# Fitting an antibody Fv to a charged, loop-rich surface

A surface made largely of loops asks a binder to do several things at once: accommodate charges of both signs, satisfy exposed backbone and hydroxyl groups, and find enough nonpolar area to pack against. That was the problem at this site on a bacterial protein containing a D-isomer specific 2-hydroxyacid dehydrogenase catalytic domain.

Target sequence: MELYFADAIGPDYVEVLESQGHRCVVATTGTKKDLSQHLATAEVLIVRSTSVTREMIEAAPQLGLIVRAGAGTDTIDVDAASEYGIYVATCQAKTLWLLPS

Starting Fv: VH: EVQLQESGPSLVKPSQTLSLTCSVTGDSITSDIWSWIRKFPGNKLEYMGYINYSGSTYYHPSLKSRISITRDTSKNQYYLQLNSVTTEDTATYYCARQDFDYWGQGTSVTVSS VL: DIVLTQSPATLSVTPGDSVSLSCRASQSLDNYLHWYQQKSHESPRLLIKYAKLRASGIPSRFSGSGSGTDFTLSINSVETEDFGMYFCQQSYDLPLTFGGGTKLEIK

Modelled complex:
């Protein structure tokens, strides 16, 4: 799967997911330009503190899953995610390597 | 909760190097992007640059020849060096996390003979 | 660099008044514009992200609007603790830039 980390979660989790055959891209700045290049092909969006807006969801035609490394979904436009058929999940960072392949 | 604290000298002479430390608690500096921002007299804010989770850096083009941002992951600290300072570098210096949701308290630095 | 122009430079009001602060960008930011409050001798405090989203713990009297190049921070019924500096900041492109600020002061 192609995973885009809008926030850095930790290099250990990226290394594990890549060893499972996933392609991980980690944001360097979180700017619109950085984000636009990566959202277009992302199948999974992983966030911790970054808000997920309707505009981001509209820019991600391949996106099927948004995962927040934290409690709750208050930073995610869940109405927009529902409109585009995108699942929204939360987890503690320690469980990120359990994502389906 | 994340906390940031700046430390370093409050007075630096012209032509010297300004060195500041940001001590971070409540988060690992390898898990995010960490920035330096300064506020000049007259309330102008300037983004100086960052160091990211992999240790890669970005520097504001106007500072590129004089600035260095480094880190020590074992101390959970990151650092600012600004070489060849002038009185125009007099400012309050802040460290902050990427989203600017957490800031240090700021440290006032005066450049004067 | 993307230039952010805030107006007015100073806004003098009585508690209970409602106010609007302007931020204009030198190019479209879409919604990559954020608002901060800074009181004397304090660090900046994030108020609004992505033009319209209140940050955690921010009172509902603060609201943001706009997109593209023209953005507004509104404070409905100003309280005494609201006096201070207000800055906009863009995250569309590097270097990240701030507006020159608006000082909200008691009349």
């Amino acid at each position: 799967m192609e995973l885009y980390f809008a926030d850095a979660i930790g290099p250990d989790y990226v290394e594990v997911l890549e060893s499972q055959g996933h392609r991980c891209v980690v944001a360097t700045t979180g700017t619109k330009k950085d984000l636009s290049q990566h959202l277009a092909t992302a199948e999974v969006l992983i966030v911790r503190s970054t808000s997920v807006t309707r505009e981001m969801i509209e820019a991600a035609p391949q996106l099927g899953l948004i995962v927040r490394a934290g409690a709750g979904t208050d930073t995610i436009d869940v109405d927009a995610a529902s409109e585009y058929g995108i699942y929204v999940a939360t987890c503690q960072a320690k469980t990120l390597w359990l994502l389906p392949s | 909760e994340v906390q940031l604290q700046e430390s370093g000298p409050s007075l630096v002479k012209p032509s010297q190097t300004l060195s500041l430390t940001c001590s971070v608690t409540g988060d690992s500096i390898t898990s995010d992007i960490w920035s330096w921002i300064r506020k000049f007299p007259g309330n102008k804010l300037e983004y100086m640059g960052y160091i990211n989770y992999s240790g890669s850096t970005y520097y504001h083009p106007s500072l590129k020849s004089r600035i260095s941002i480094t880190r020590d992951t074992s101390k959970n600290q990151y650092y600012l060096q600004l070489n060849s300072v002038t009185t125009e570098d007099t400012a309050t210096y802040y460290c902050a996390r990427q989203d600017f949701d957490y800031w240090g308290q700021g440290t006032s630095v005066t450049v004067s003979s | 660099d993307i230039v952010l122009t805030q107006s007015p430079a100073t806004l003098s009001v009585t508690p209970g008044d409602s106010v609007s602060l302007s931020c204009r960008a030198s190019q479209s930011l879409d919604n990559y514009l954020h608002w901060y409050q800074q009181k004397s001798h304090e660090s900046p405090r994030l108020l609004i992200k992505y033009a319209k989203l209140r940050a955690s713990g921010i009172p509902s009297r603060f609201s943001g609007s706009g997109s593209g190049t023209d953005f507004t921070l509104s404070i409905n019924s100003v309280e005494t603790e609201d006096f201070g500096m207000y800055f906009c900041q863009q995250s569309y492109d590097l270097p990240l830039t701030f507006g020159g600020g608006t000082k909200l002061e008691i009349k």

All structures and outcomes here were predicted by a model, and none was tested experimentally. Residues are numbered sequentially along each chain, not by an antibody scheme. Each variant was built on, and compared with, the best design so far, called the baseline.

## Heavy S31T/D32L and light Y32F

In CDR-H1, heavy S31 grazed target A8, I9, G10 and R48, and heavy D32 formed a salt bridge with R48. In CDR-L1, light Y32 packed against target K32 and L35. With these mutations the modelled interface improved, and the variant became the baseline.

Heavy T31 packed on target I9, while heavy L32 lay against D7 and R48 and made a backbone hydrogen bond with A8. Light F32 kept the tyrosine's contacts. Better packing may have outweighed the lost salt bridge, though no single mutation could be credited.

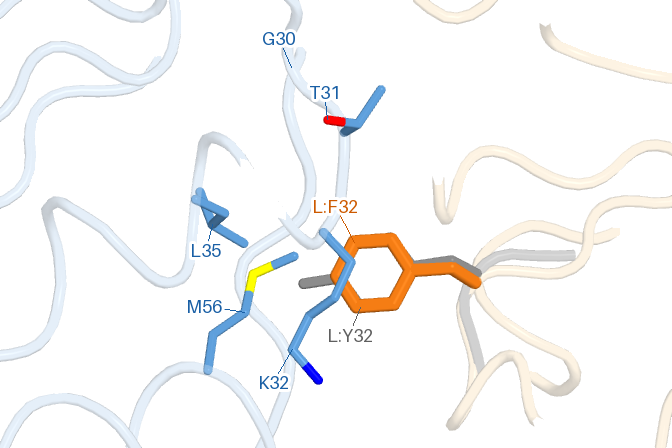
Light Y32F beside target K32, L35 and M56, with the old side chain gray, the new one orange and target residues blue. In every panel, a dashed line is a polar contact in that particular model; the text follows the consensus of the predictions, so the two can differ.

## Light F32Y/Y50L/S91D/D93Y

Light F32 packed on target K32 and L35, and light Y50 in CDR-L2 on S51, T53 and M56. In CDR-L3, light S91 bonded backbone to backbone with target K32, and light D93 paired with K33. The variant came out about level in the prediction, so the baseline stayed.

Light D91 added a salt bridge to target K32, but light D30 lost its own. Light Y93 packed on K33 without charge pairing, light L50 made only glancing contact, and light Y32 traded L35 for M56. Gains and losses probably cancelled.

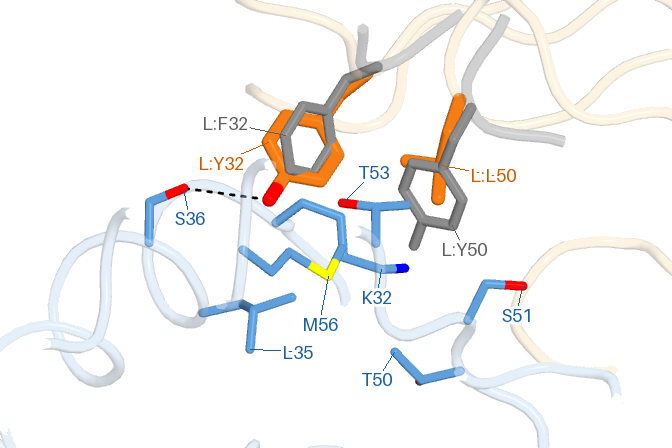
Light F32Y/Y50L with target K32, L35, S51, T53 and M56.

## Heavy L32F/D101S and light D30L/Y92F

Heavy L32 packed on target D7 and R48, and heavy D101 in CDR-H3 brushed S49. Light D30 formed a salt bridge with target K32, while light Y92 packed on it and bonded to the K32 and K33 backbone. By the model, this variant was far less likely to bind, and it was dropped.

It had no reliable pose. Crowding at heavy 32 or the lost charge at light 30 were possible causes.

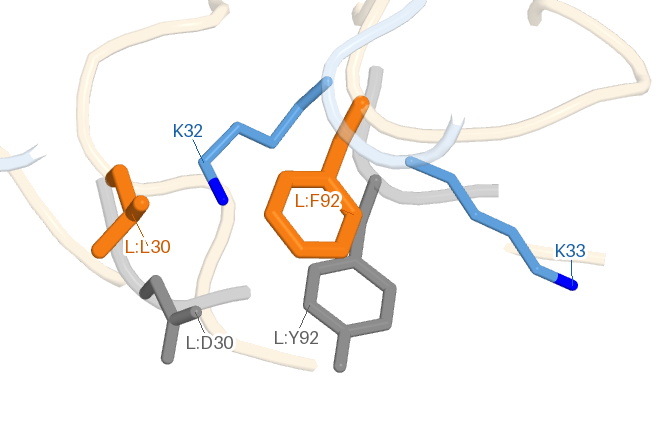
Light Y92F/D30L near target K32 and K33.

## Heavy N52T and light Y50T/L94E

Heavy N52 in CDR-H2 lightly touched target T28. Light Y50 covered target S51, T53 and M56, and light L94 in CDR-L3 packed on T29 and T31. The modelled interface deteriorated, and the baseline was kept.

Heavy T52 found no stable partner, light T50 just reached target S51, and light E94 skimmed T29 and G30. Light D30 and K49 also lost their polar contacts. Replacing large packing groups with polar ones probably loosened the light chain's fit.

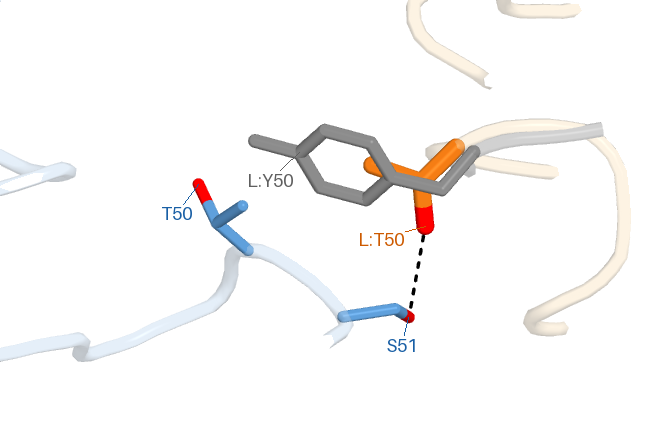
Light Y50T near target T50 and S51, with the old binder laid onto the new pose.

## Light L94A

This mutation cut the leucine lying against target T29 and T31 back to a methyl group. The variant fell far behind in the prediction and was discarded.

The model could no longer place the Fv with confidence. Threonines offer methyl groups as well as hydroxyls, and alanine was presumably too short to pack against them.

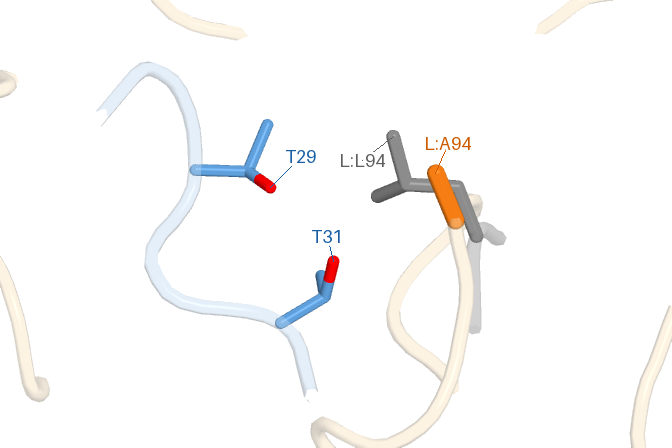
Light L94A beside target T29 and T31.

## Light F32W

Tryptophan replaced the phenylalanine packed against target K32 and L35. The model judged this variant more likely to bind, making it the new baseline.

Light W32 kept those contacts and also reached target T31 and M56, while heavy N52 gained a hydrogen bond to the T28 backbone. The larger ring may have better filled the space beside the lysine's aliphatic stem.

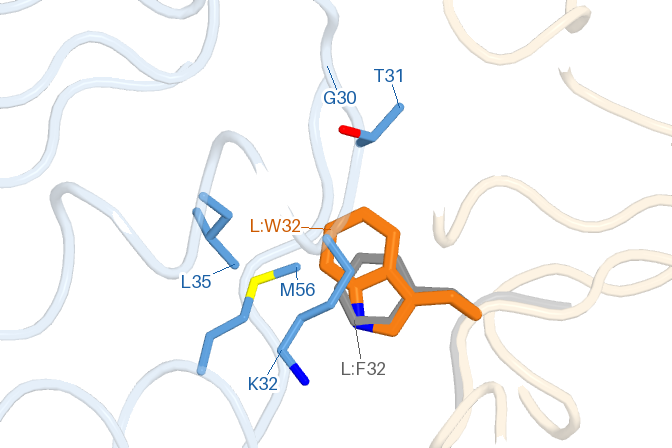
Light F32W among target T31, K32, L35 and M56.

## Light W32Y

The indole spanning target T31, K32, L35 and M56 was exchanged for the original tyrosine. The prediction was essentially unchanged, and tryptophan stayed.

Light Y32 packed only on target K32 and L35, so the extra contacts could not by themselves explain tryptophan's edge over phenylalanine. Both tyrosine and tryptophan are larger and more polar than phenylalanine, which may have mattered.

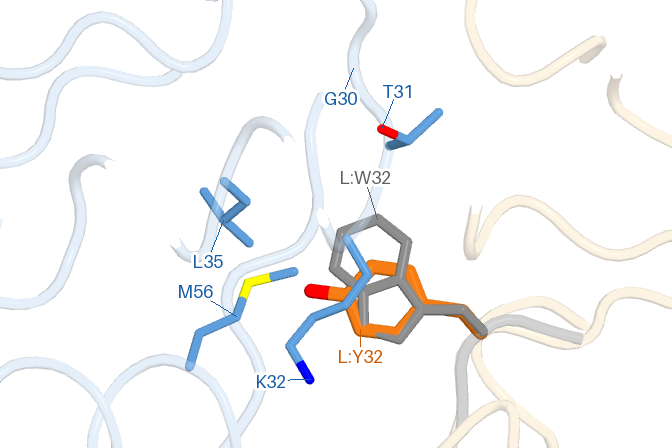
Light W32Y with target T31, K32, L35 and M56.

## Heavy Y53W/R97D and light W32E/L94S

Heavy Y53 in CDR-H2 packed on target A8, V26 and A27 and bonded to the A27 backbone. Heavy R97 in CDR-H3 sat near the like charge of target R48. Light W32 covered target T31, K32, L35 and M56, and light L94 met T29 and T31. This combination came out far behind in the prediction and was rejected.

No dependable pose emerged. Shortening light 94 was a plausible cause, given the alanine result, as was losing the ring at light 32. Any benefit from reversing the charge at heavy 97 was hidden.

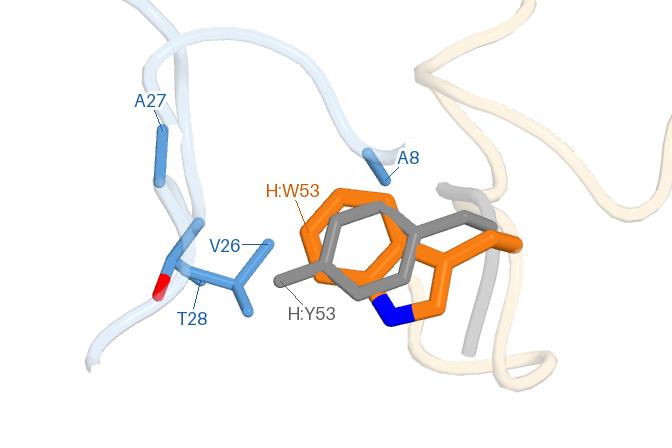
Heavy Y53W near target A8, V26, A27 and T28, with the variant laid onto the earlier design's pose.

## Light Y92D

Light Y92 packed on target K32 and K33 and hydrogen-bonded to both through its backbone. With aspartate there, the variant came out ahead in the prediction and took over as the baseline.

The backbone bonds survived, light D92 added a salt bridge with target K32, and light D30 now packed on that lysine. Since backbone bonds do not need the ring, the side chain was free to supply a complementary charge, the likely source of the gain.

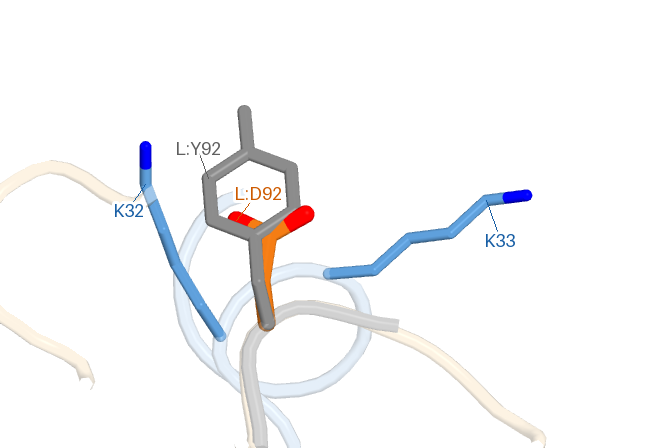
Light Y92D beside target K32 and K33.

## Light L94A on the D92 baseline

Alanine again replaced the leucine packed on target T29 and T31. The modelled interface deteriorated sharply, and leucine was retained.

This time a pose was available: light A94 scarcely touched target T31, and heavy N52 lost its bond to T28. The new salt bridge evidently could not make up for the missing packing.

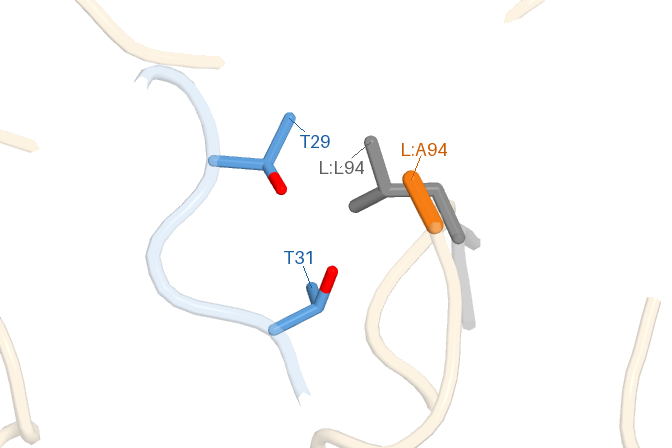
Light L94A with target T29 and T31.

## Heavy T31N

Asparagine replaced the threonine resting on target I9. The variant was less likely to bind, by the model, and was set aside.

Heavy N31 still packed on I9 and even added a hydrogen bond to the target G10 backbone, so the contacts did not explain the loss. Perhaps the bond failed to repay the cost of desolvating an amide.

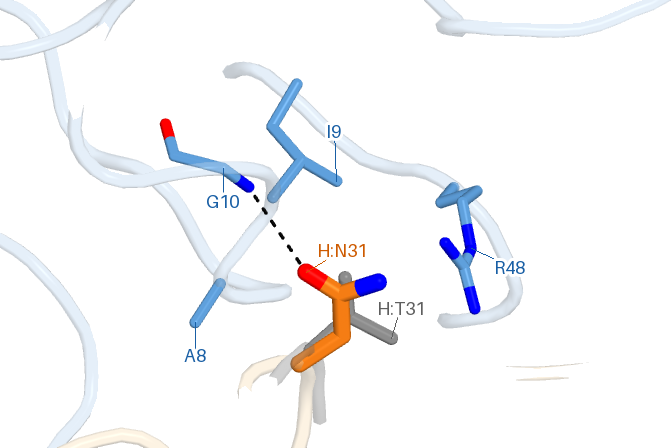
Heavy T31N near target A8, I9, G10 and R48.

## Light K49T

Light K49, a framework residue, donated a hydrogen bond to target S51. Threonine put the variant behind in the prediction, and the baseline stood.

Light T49 made only marginal contact with S51. Although it can form hydrogen bonds, it probably lacked the lysine's reach.

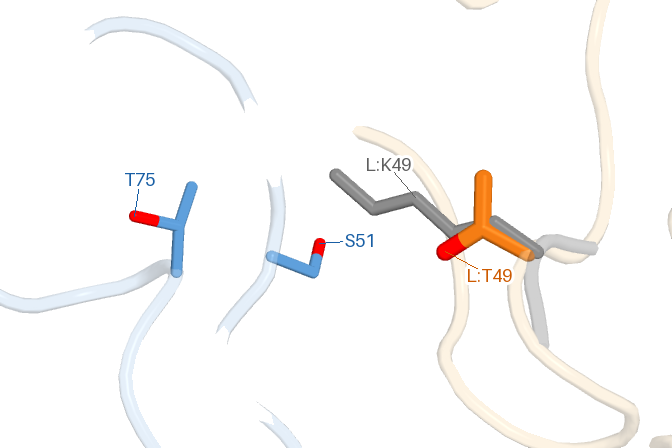
Light K49T near target S51 and T75.

## Heavy Y53L

Heavy Y53 lay on target A8, V26 and A27 and hydrogen-bonded to the A27 backbone. With leucine, the model found binding much less likely, so tyrosine stayed.

Heavy L53 still packed on A8 and V26 but lost A27 entirely, and the backbone bond to target A8 shifted from heavy L32 to heavy T31. Hydrophobicity alone seemed insufficient here; the ring, its hydroxyl or both probably mattered.

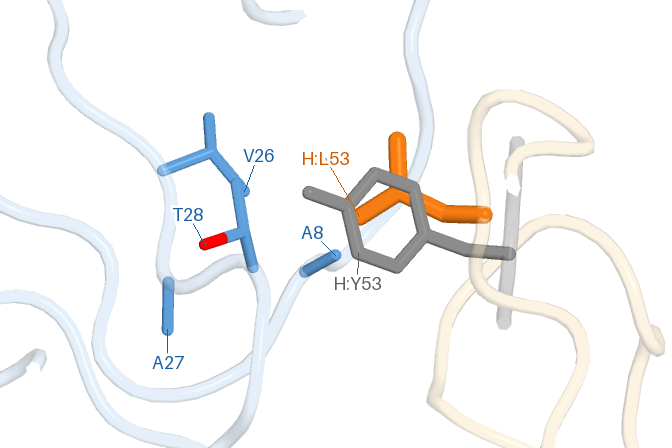
Heavy Y53L with target A8, V26, A27 and T28.

## Heavy D27H

Histidine replaced the CDR-H1 aspartate that formed a salt bridge with target R48. The modelled interface deteriorated, and the mutation was not kept.

Heavy H27 had no persistent contact. Heavy D99 paired with target R48 instead, while light N31 lost E55 and light D30 approached that like-charged residue. Such distant changes suggested that the original salt bridge helped orient the whole Fv.

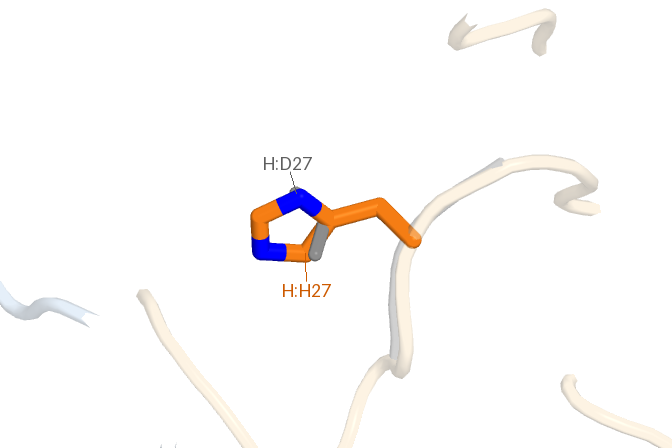
Heavy D27H, with the old binder laid onto the new pose and no target residue close enough to draw.

## Heavy D101S and light N31H/W32F/L94M

Heavy D101 had no consistent target contact. Light N31 packed on and hydrogen-bonded to target E55, light W32 covered T31, K32, L35 and M56, and light L94 met T29 and T31. This variant moved ahead in the prediction and became the baseline.

Light H31 bonded to target T53 and packed on T53 and E55. Light F32 gave up T31, light M94 preserved the leucine's contacts, and heavy S101 stayed uninvolved. Heavy Q98 gained a bond to the target A6 backbone, and heavy D99 no longer sat close to the like-charged D7. The histidine's contacts and reduced repulsion may have helped, but the gain belonged to the set.

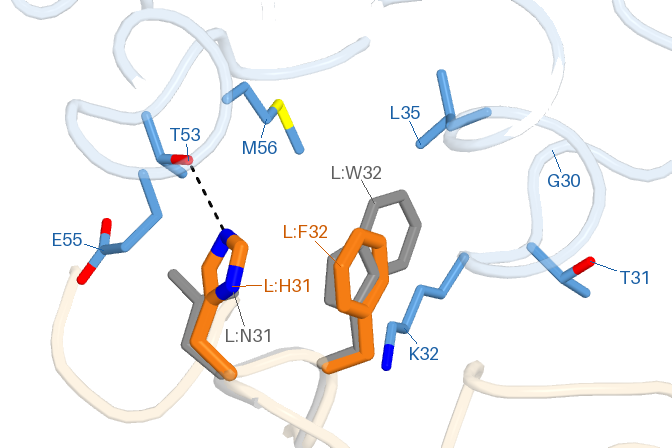
Light W32F/N31H with target K32, L35, T53, E55 and M56.

## Heavy D27Y/T31S and light F32W/D93N

Heavy D27 and light D93 formed salt bridges with target R48 and K33, respectively. Heavy T31 packed on target I9, and light F32 on K32, L35 and M56. By the model, the variant was far less likely to bind, and the baseline remained.

Its pose was too uncertain to interpret. Removing both acidic partners was a likelier cause than the tryptophan, which had helped earlier.

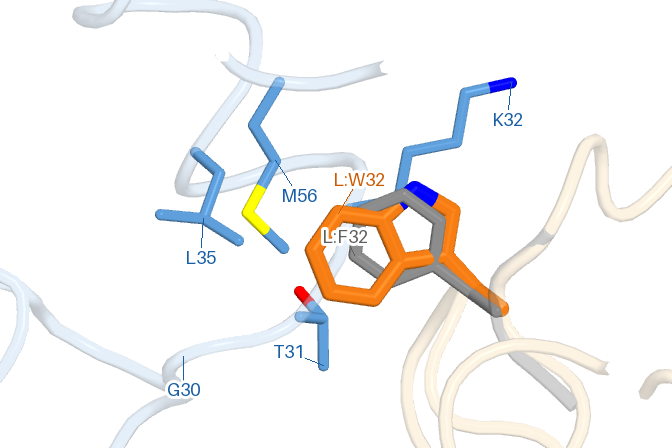
Light F32W near target T31, K32, L35 and M56, with the variant laid onto the earlier design's pose.

## The final design

The best design carried heavy S31T/D32L/D101S and light N31H/Y32F/Y92D/L94M. It finished far ahead of the start in the prediction, with a confidently modelled interface.

Final Fv: VH: EVQLQESGPSLVKPSQTLSLTCSVTGDSITTLIWSWIRKFPGNKLEYMGYINYSGSTYYHPSLKSRISITRDTSKNQYYLQLNSVTTEDTATYYCARQDFSYWGQGTSVTVSS VL: DIVLTQSPATLSVTPGDSVSLSCRASQSLDHFLHWYQQKSHESPRLLIKYAKLRASGIPSRFSGSGSGTDFTLSINSVETEDFGMYFCQQSDDMPLTFGGGTKLEIK

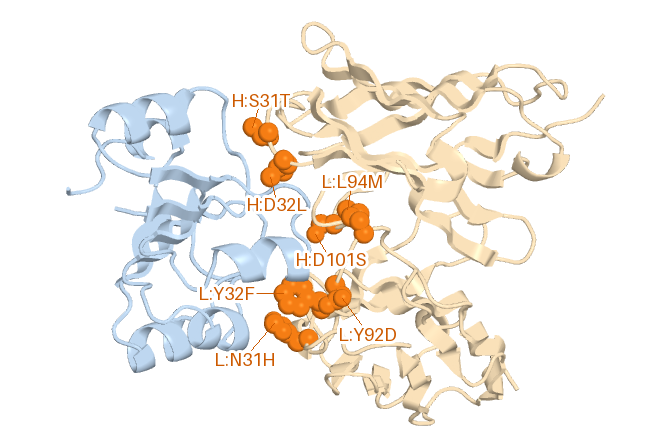
The final complex, with the target pale blue, the binder pale orange and side chains that differ from the start as orange spheres.

## What this target wants

The predictions favored firm packing at heavy 53 and light 94: tyrosine against target A8, V26 and A27, and a long nonpolar side chain, leucine or methionine, against T29 and T31. Light 32 suited an aromatic over target K32 and L35, with tryptophan and tyrosine about equal and phenylalanine workable in the final combination.

They also favored acids facing the target's basic residues: heavy D27 for R48, light D92 for K32 and, less directly tested, light D93 for K33. Light K49 supplied the reach to target S51, and heavy T31 suited I9. Heavy L32 and light H31 belonged to favored combinations but were never tested alone.

The changes to avoid were shortening light 94 or light 49, putting leucine at heavy 53, and removing the charge at heavy 27. An added hydrogen bond, as with asparagine at heavy 31, did not guarantee a better modelled interface.